The target was a flavodoxin-like domain-containing protein from Bacillota.

Target sequence: MNIRVIYHSSKSGNTEKLAKAIAEALGVKAEHIGKGSISFSRPVDLLFVGDGIYWAKPHRITRKFFKKLNPAPIRNAAVFATYGNQFKIGDDLKKLLQDKGINVVGDPFTCKGASVGTKNHGHPDETDLQNVMAFAQNIVALVK

Starting binder sequence: SEEEEEEEEENEEVLSLATAEEKEELYEILDEIMEILAAYYGITSYSQVTRSQIRDFIVKFRPDASEKDIEVMLSLFWKDAREVKEEEEEQQ

Folding the sequences together gives this model.
């Protein structure tokens, strides 16, 4: 099974923590969307896509990446996200992928992400990381 | 419209004042400001702010920013706002 983990994360690093936990649980790399070249030279059975969504839309880098992307190699995807305030932030990322024709497996994983100052301090915490690792393994079981 | 075309030309002129590397640095500052706006001010949509208000936030959080950098950041911000609006219109 070819599994990839890609994400965008601001300097706060909240989404990066989730991406690295997923990647560790699955024995793959976490690849930052804006800091390298991401290409799909062979079919991807499962793509984990992560973003930190603090404004009502996925980050501009994430939106640009998927706007240009040929989705044909991607068989399945799953979504994870961090948020600052409470609302349905993972649904916008799921919709972005679905609008490209990508099959999104399961509900998004979401958790709080710490901001400058004390907002959501300590998040993602160890419980959040354990939960995202379990989420990733559950999604793999669903794709199999 | 002629007004939208003139505004785009002015934005492209301002954006040409900065190199790609400079723009990426300014985007990082904007990302931080937008995160603060969401977390502490409840601002999460381009329709909630004016150009003048965004300028005030930039000056507040980066008081040593040059006028060139401020104008480039404003142009980048509103370019993103137009892209989001166009994406929403394509869905409808």
């Amino acid at each position: 099974m070819n599994i990839r983990v890609i994400y965008h994360s601001s300097k706060s690093g909240n989404t990066e923590k989730l991406a690295k936990a997923i990647a560790e649980a699955l024995g793959v790399k976490a690849e930052h969307i804006g800091k390298g070249s991401i290409s799909f030279s062979r079919p991807v059975d499962l793509l984990f896509v992560g973003d930190g969504i603090y404004w009502a839309k996925p980050h501009r880098i994430t939106r640009k990446f998927f706007k240009k992307l040929n989705p044909a190699p991607i068989r399945n995807a799953a979504v994870f996200a961090t948020y600052g305030n409470q609302f349905k932030i993972g649904d916008d990322l799921k919709k972005l992928l679905q609008d490209k024709g990508i099959n999104v497996v399961g509900d998004p994983f979401t958790c709080k992400g710490a901001s400058v100052g004390t907002k959501n301090h300590g998040h993602p915490d160890e419980t959040d990381l354990q939960n995202v690792m379990a989420f990733a393994q559950n999604i793999v079981a669903l794709v199999k | 419209s002629e007004e939208e075309e003139e505004e785009e030309e002015e934005n492209e002129e301002v954006l040409s004042l900065a190199t790609a590397e400079e723009k990426e640095e300014l985007y990082e500052i904007l990302d931080e400001i937008m995160e603060i706006l969401a977390a502490y001010y409840g601002i999460t949509s381009y329709s909630q702010v004016t150009r003048s208000q965004i300028r005030d936030f930039i000056v507040k959080f980066r008081p040593d920013a040059s006028e060139k950098d401020i104008e480039v950041m404003l142009s980048l911000f509103w370019k993103d706002a137009r892209e989001v609006k166009e994406e929403e219109e394509e869905q409808q």

All structures and binding outcomes described here were predicted by computer, and none was measured.

## Variant 1: positions 36 and 83

With I to V at position 36 and E to F at position 83, predicted affinity fell sharply. In binder helix 2, V36 lay against target V116 just as isoleucine had. In helix 4, E83 had only grazed target K64, whereas F83 rested on target R63 and K67. Removing an acid near these basic residues may have been costly, but the two edits were not separated. Neither was kept.

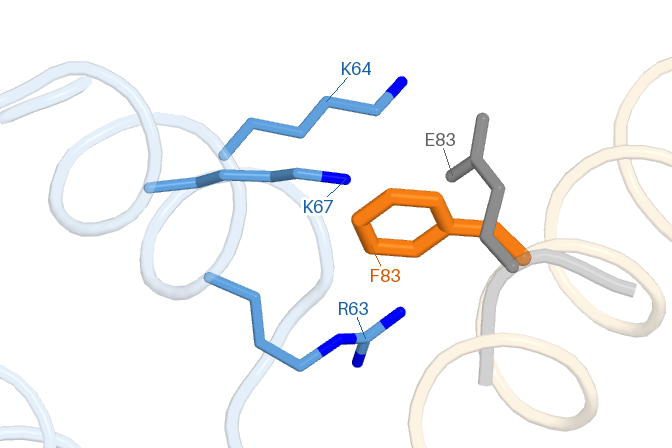
E to F at position 83 is shown with target R63, K64 and K67, with the old side chain gray, the new one orange and target residues blue. Throughout, dashed lines are the polar contacts of just the one model drawn; the discussion ignores those that don't recur across predictions.

## Variant 2: positions 44 and 46

The loop edits T to Y at position 44 and Y to S at position 46 left predicted binding about the same. Binder position 44 traded a backbone hydrogen bond with target A56 for packing against target W55, which position 46 largely gave up. One tyrosine may have stood in for the other. Elsewhere, binder E32 gained a salt bridge to target K11, while binder M34 lost its backbone bond to W55 and binder A38 its packing against target Y54. The parent sequence was retained.

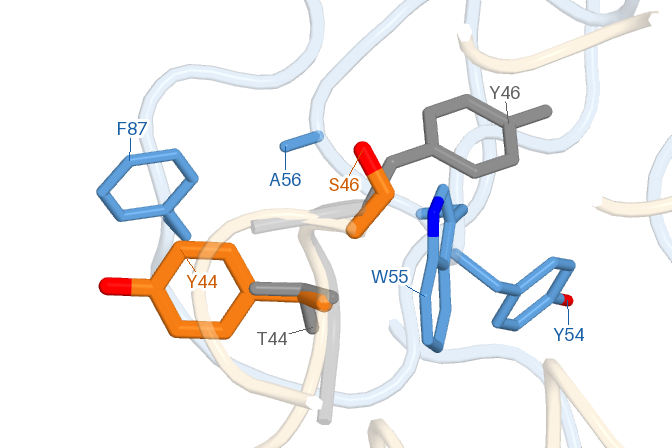
T to Y at position 44 and Y to S at position 46 appear with target Y54, W55 and A56.

## Variant 3: position 24

Changing E to D at position 24 made little difference to predicted affinity. Binder E24, in helix 2, had formed a salt bridge with target R60, and the shorter aspartate found no lasting partner. That bridge therefore seemed dispensable. The edit was not adopted.

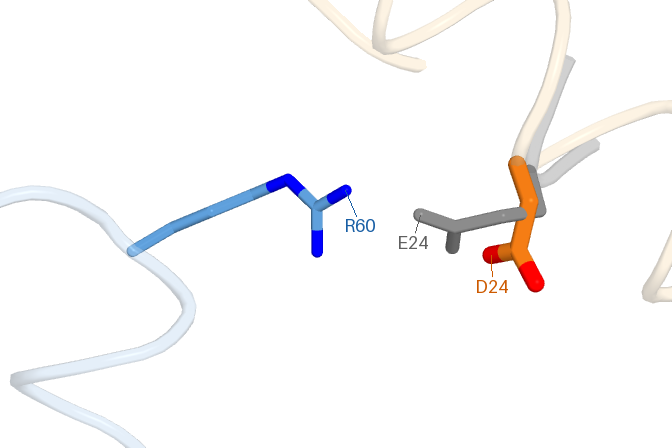
E to D at position 24 is shown with target R60.

## Variant 4: position 35

After E to K at position 35, the modelled interaction was about as strong as before. The lysine preserved this helix 2 position's packing against target Y54 and hydrogen bond to target S12, and added a bond to target S10. Binder Q91 also gained a hydrogen bond to target D99. A long polar side chain of either charge apparently suited position 35, and the parent sequence kept glutamate.

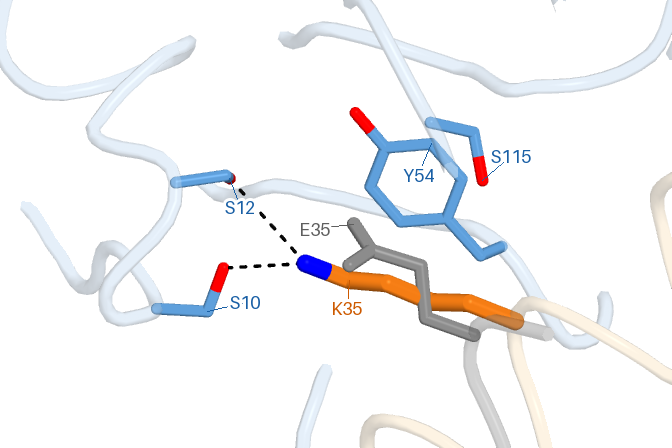
E to K at position 35 appears with target S10, S12 and Y54.

## Variant 5: position 38

The edit A to Q at position 38 reduced predicted binding and was dropped. The helix 2 alanine had sat against target Y54. Glutamine lost that contact, although it kept the backbone hydrogen bond to target N85 and bonded to the backbone of target W55.

Binder E35 lost its bond to target S12, and binder V84 its packing against target K57. New packing of binder E28 against target K11, and of binder T44 against target W55 and Q86, did not compensate. The larger side chain may have shifted how the binder sat.

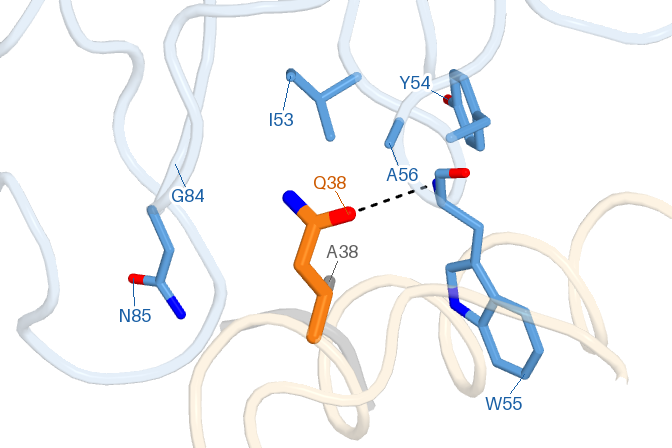
A to Q at position 38 is shown with target Y54, W55 and N85.

## Variant 6: position 80

With D to E at position 80, predicted affinity held steady. In binder helix 4, aspartate had scarcely reached target R60 and R63, while the longer glutamate leaned on R60 and formed a salt bridge with R63. Such bridges compete with water, which may explain the lack of benefit. The parent sequence stood.

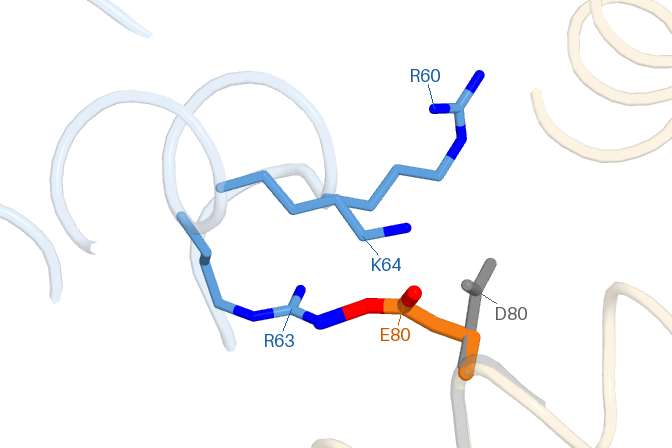
D to E at position 80 appears with target R60, R63 and K64.

## Variant 7: positions 39 and 46

Combining A to P at position 39 with Y to N at position 46 made the modelled interaction far weaker, and the binder could no longer be placed reliably. Binder A39 had lightly brushed target N85, S115 and K119, and binder Y46 had lain against target W55. Proline may have distorted helix 2, a plausible cause since variant 2 tolerated losing Y46. That variant had supplied another tyrosine, however, so either edit could have contributed here. Both were discarded.

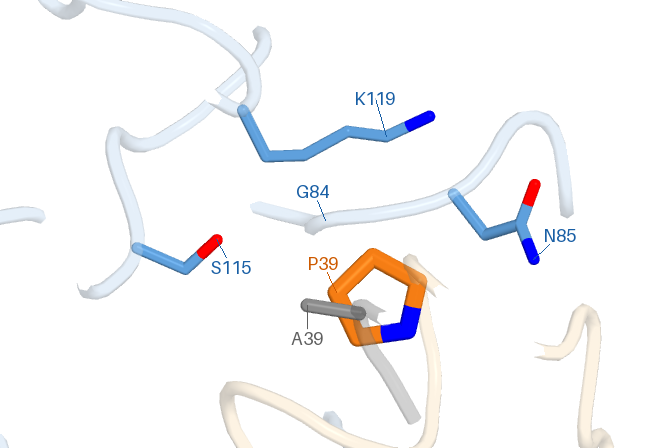
A to P at position 39 is shown with target N85, S115 and K119.

## Variant 8: positions 27 and 36

Together, Y to L at position 27 and I to V at position 36 left predicted binding essentially unchanged. Both helix 2 positions kept their partners, L27 against target R60 and V36 against target V116. The tolerance of valine here pointed to F83 as the likelier problem in variant 1. Neither edit was carried forward.

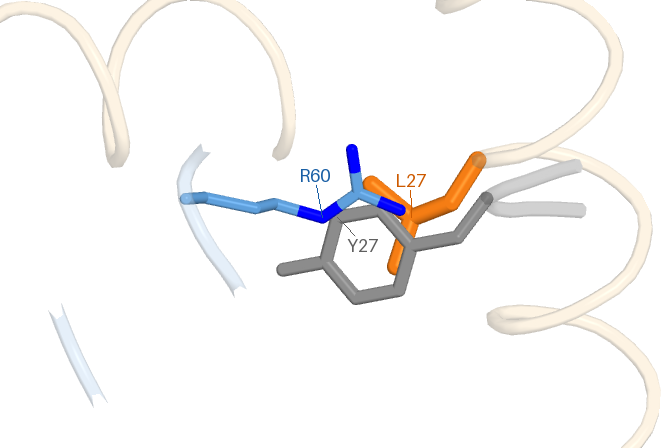
Y to L at position 27 appears with target R60.

## Variant 9: positions 27 and 39

Pairing Y to F at position 27 with A to Y at position 39 had no clear effect on predicted affinity. Binder F27 still met target R60, suggesting that the tyrosine hydroxyl was unnecessary. Binder Y39 settled against target G84, S115 and K119 where alanine had made only slight contact, and binder Q91 gained a hydrogen bond to target D99. Position 39 seemed to have room for a ring without profiting from it. The parent sequence was kept.

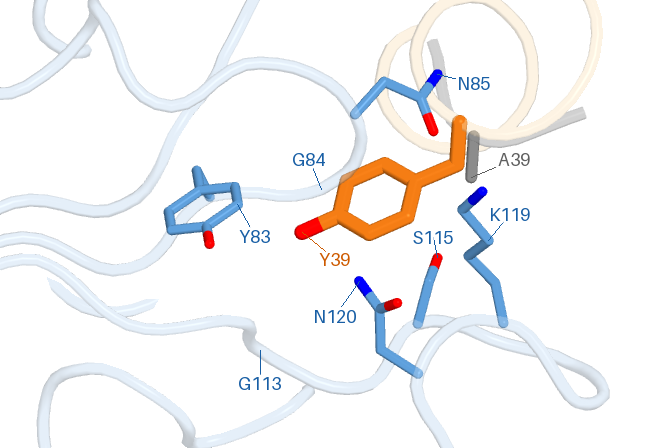
A to Y at position 39 is shown with target G84, S115 and K119.

## Variant 10: positions 27 and 88

With Y to I at position 27 and E to Q at position 88, the modelled interaction got weaker. Binder I27 hardly reached target R60, unlike tyrosine, leucine or phenylalanine. In helix 4, Q88 lost the glutamate's salt bridge and most of its packing with target K57. Either loss could explain the decline, which came despite new packing of binder E32 against target V116 and binder T44 against target W55. The edits were set aside.

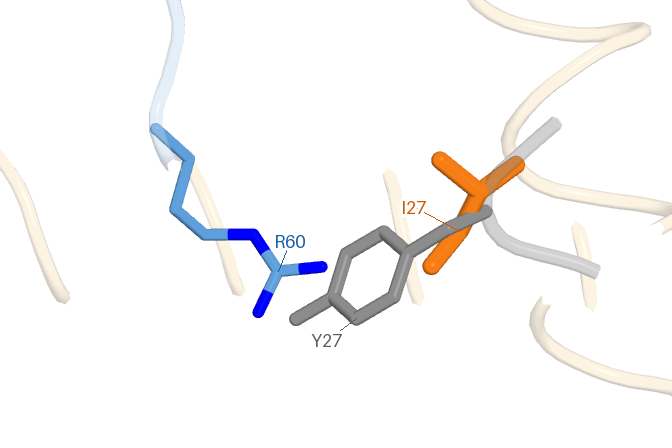
Y to I at position 27 appears with target R60.

## Variant 11: positions 77 and 80

The helix 4 edits F to L at position 77 and D to Q at position 80 greatly reduced predicted binding and left the binder's placement uncertain. Binder F77 had pressed against target W55, while binder D80 had only skimmed target R60 and R63. Losing an aromatic partner for the tryptophan was a plausible cause, but so was losing negative charge near the arginines. Neither edit was retained.

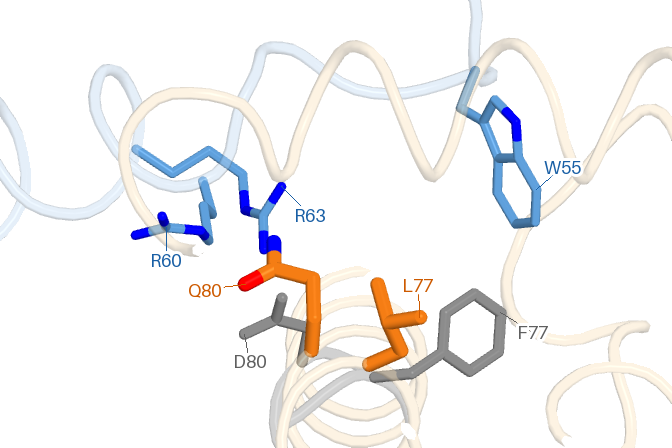
F to L at position 77 and D to Q at position 80 are overlaid on the parent sequence's pose, with target W55, R60 and R63.

## Variant 12: position 34

On changing M to K at position 34, predicted affinity rose, and this variant became the parent sequence. Like methionine, the helix 2 lysine lay against target W55 and made a backbone hydrogen bond to it. The gains appeared elsewhere: binder T44 packed and hydrogen-bonded with target Q86, and binder Q91 bonded to target D99. Lysine can offer a tryptophan ring both a hydrocarbon stem and a favorable positive charge, though the contacts did not establish that as the reason.

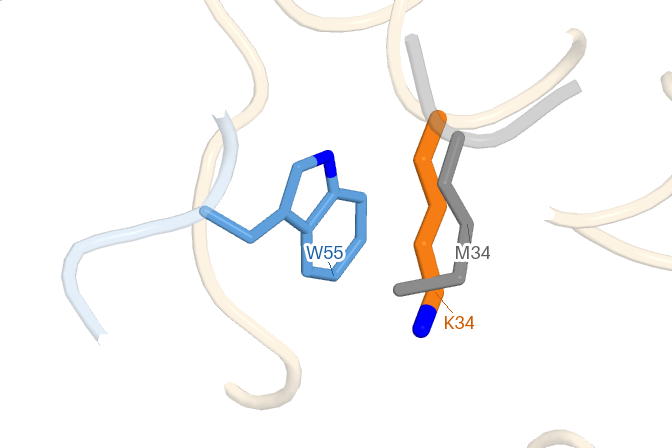
M to K at position 34 is shown with target W55.

## Variant 13: positions 40 and 44

The edits Y to E at position 40 and T to Q at position 44 strengthened the modelled interaction, and both joined K34 in the parent sequence. In helix 2, Y40 had rested on target V116 and K119 and bonded to the V116 backbone. E40 instead lay against target G117 and K119, hydrogen-bonding to the target's T118 side chain and the backbone of T118 and K119. A carboxylate readily accepts bonds from backbone amides and hydroxyls, which may have suited this target loop.

Binder Q44 kept threonine's packing against target Q86, though not its hydrogen bond, and added packing with target W55 and a backbone bond to target A56. Backbone bonds from binder K34 and I43 to W55, and from binder A38 to target N85, were lost. The gain could be credited only to the pair.

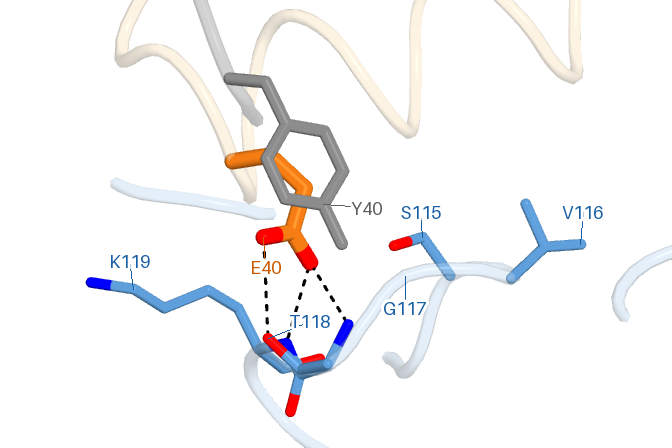
Y to E at position 40 appears with target V116, G117, T118 and K119.

## Variant 14: positions 20 and 84

With A to K at position 20 and V to I at position 84, predicted binding stayed level with the updated parent sequence. Position 20, in helix 2, made no persistent target contact with either side chain. In helix 4, I84 kept valine's contact with target K57 and also reached target R63, but binder E88 stopped packing against K57. These changes may have cancelled out, and neither edit was kept.

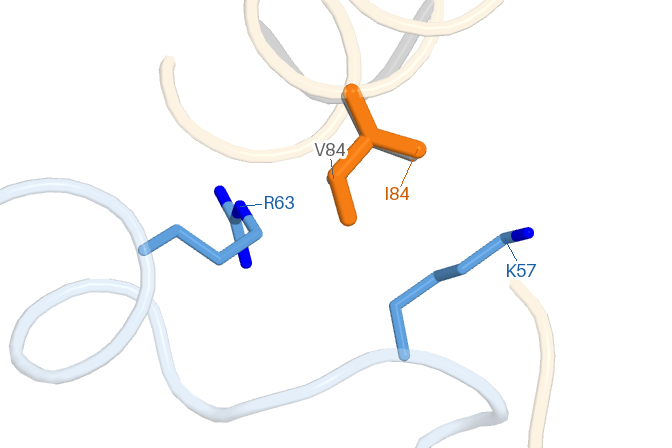
V to I at position 84 is shown with target K57 and R63.

## Variant 15: positions 34 and 91

After K to F at position 34 and Q to E at position 91, predicted affinity fell steeply. Binder F34 still lay against target W55 but lacked lysine's charge and flexibility. In helix 4, Q91 had only brushed target K95 and D99, whereas E91 formed a salt bridge with K95 and came close to the like charge of D99. That repulsion, the loss of the helpful lysine, or both could have been responsible. The parent sequence was retained.

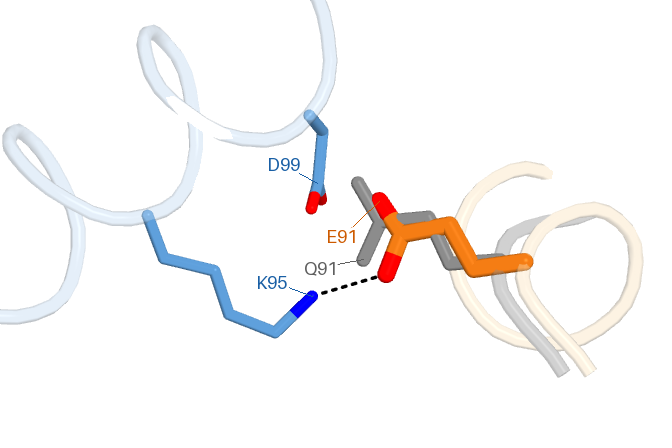
Q to E at position 91 appears with target K95 and D99.

## Variant 16: position 45

The edit S to Y at position 45 left the strength of the modelled interaction much the same. This binder loop serine had made glancing contact with target W55 and A56, and tyrosine rested more fully on A56. The added packing seemed to count for little, and the edit was not adopted.

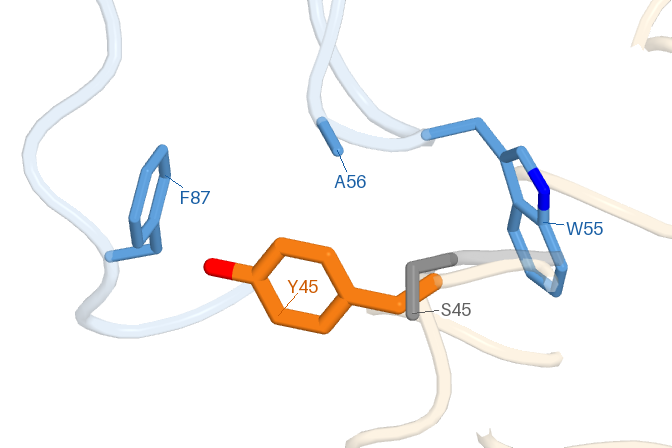
S to Y at position 45 is shown with target W55, A56 and F87.

## Variant 17: position 32

Changing E to R at position 32 reduced predicted binding, so the glutamate stayed. In helix 2, E32 had only grazed target V116, and arginine made no lasting contact. The contacts did not explain the decline, although reversing a charge near a target surface rich in lysine and arginine may have been unfavorable.

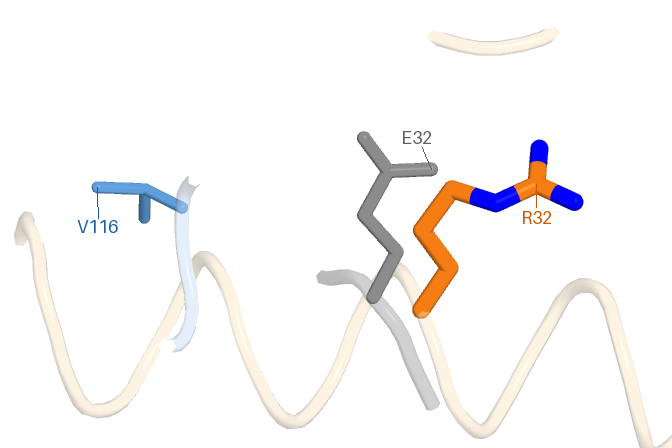
E to R at position 32 appears with target V116.

## The resulting design and what the predictions favored

The best design was variant 13, carrying M to K at position 34, Y to E at position 40 and T to Q at position 44. Its predicted binding was greatly improved over the start, and its interface was modelled with confidence.

Final binder sequence: SEEEEEEEEENEEVLSLATAEEKEELYEILDEIKEILAAEYGIQSYSQVTRSQIRDFIVKFRPDASEKDIEVMLSLFWKDAREVKEEEEEQQ

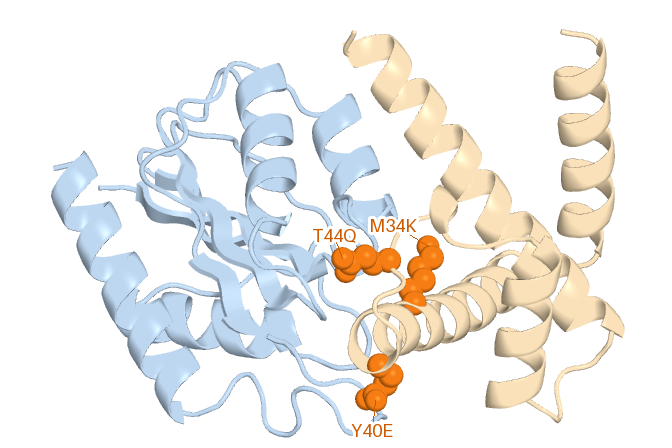
The whole final complex is shown with the target pale blue, the binder pale orange and the side chains that differ from the start as orange spheres.

The predictions favored a binder that surrounded target W55, here with K34, L37, I43, Q44, Y46 and F77. This meant hydrophobic and aromatic side chains alongside long polar ones, with lysine preferred to methionine at position 34. Against target Y54, they favored a small alanine at binder position 38 and accepted glutamate or lysine at 35. The target loop from V116 to K119 was met by isoleucine or valine at binder position 36 and by a hydrogen-bonding glutamate at 40, which was favored together with Q44.

Binder D31 hydrogen-bonded to target H59, and tyrosine, phenylalanine or leucine at position 27 covered target R60. Helix 4 met target K57 and R63 with a branched hydrophobic residue at 84 and acids at 80, 87 and 88. Extra contacts from positions 39, 45 and 80 brought no clear predicted gain.

The predictions disfavored glutamine at binder position 38 and arginine at 32, each tested alone. Paired edits gave less certain grounds for avoiding proline at 39, phenylalanine at 34 or 83, isoleucine at 27, an acid at 91 beside target D99, and the removal of binder F77, of Y46 without a replacement ring, or of the acids at 80 and 88.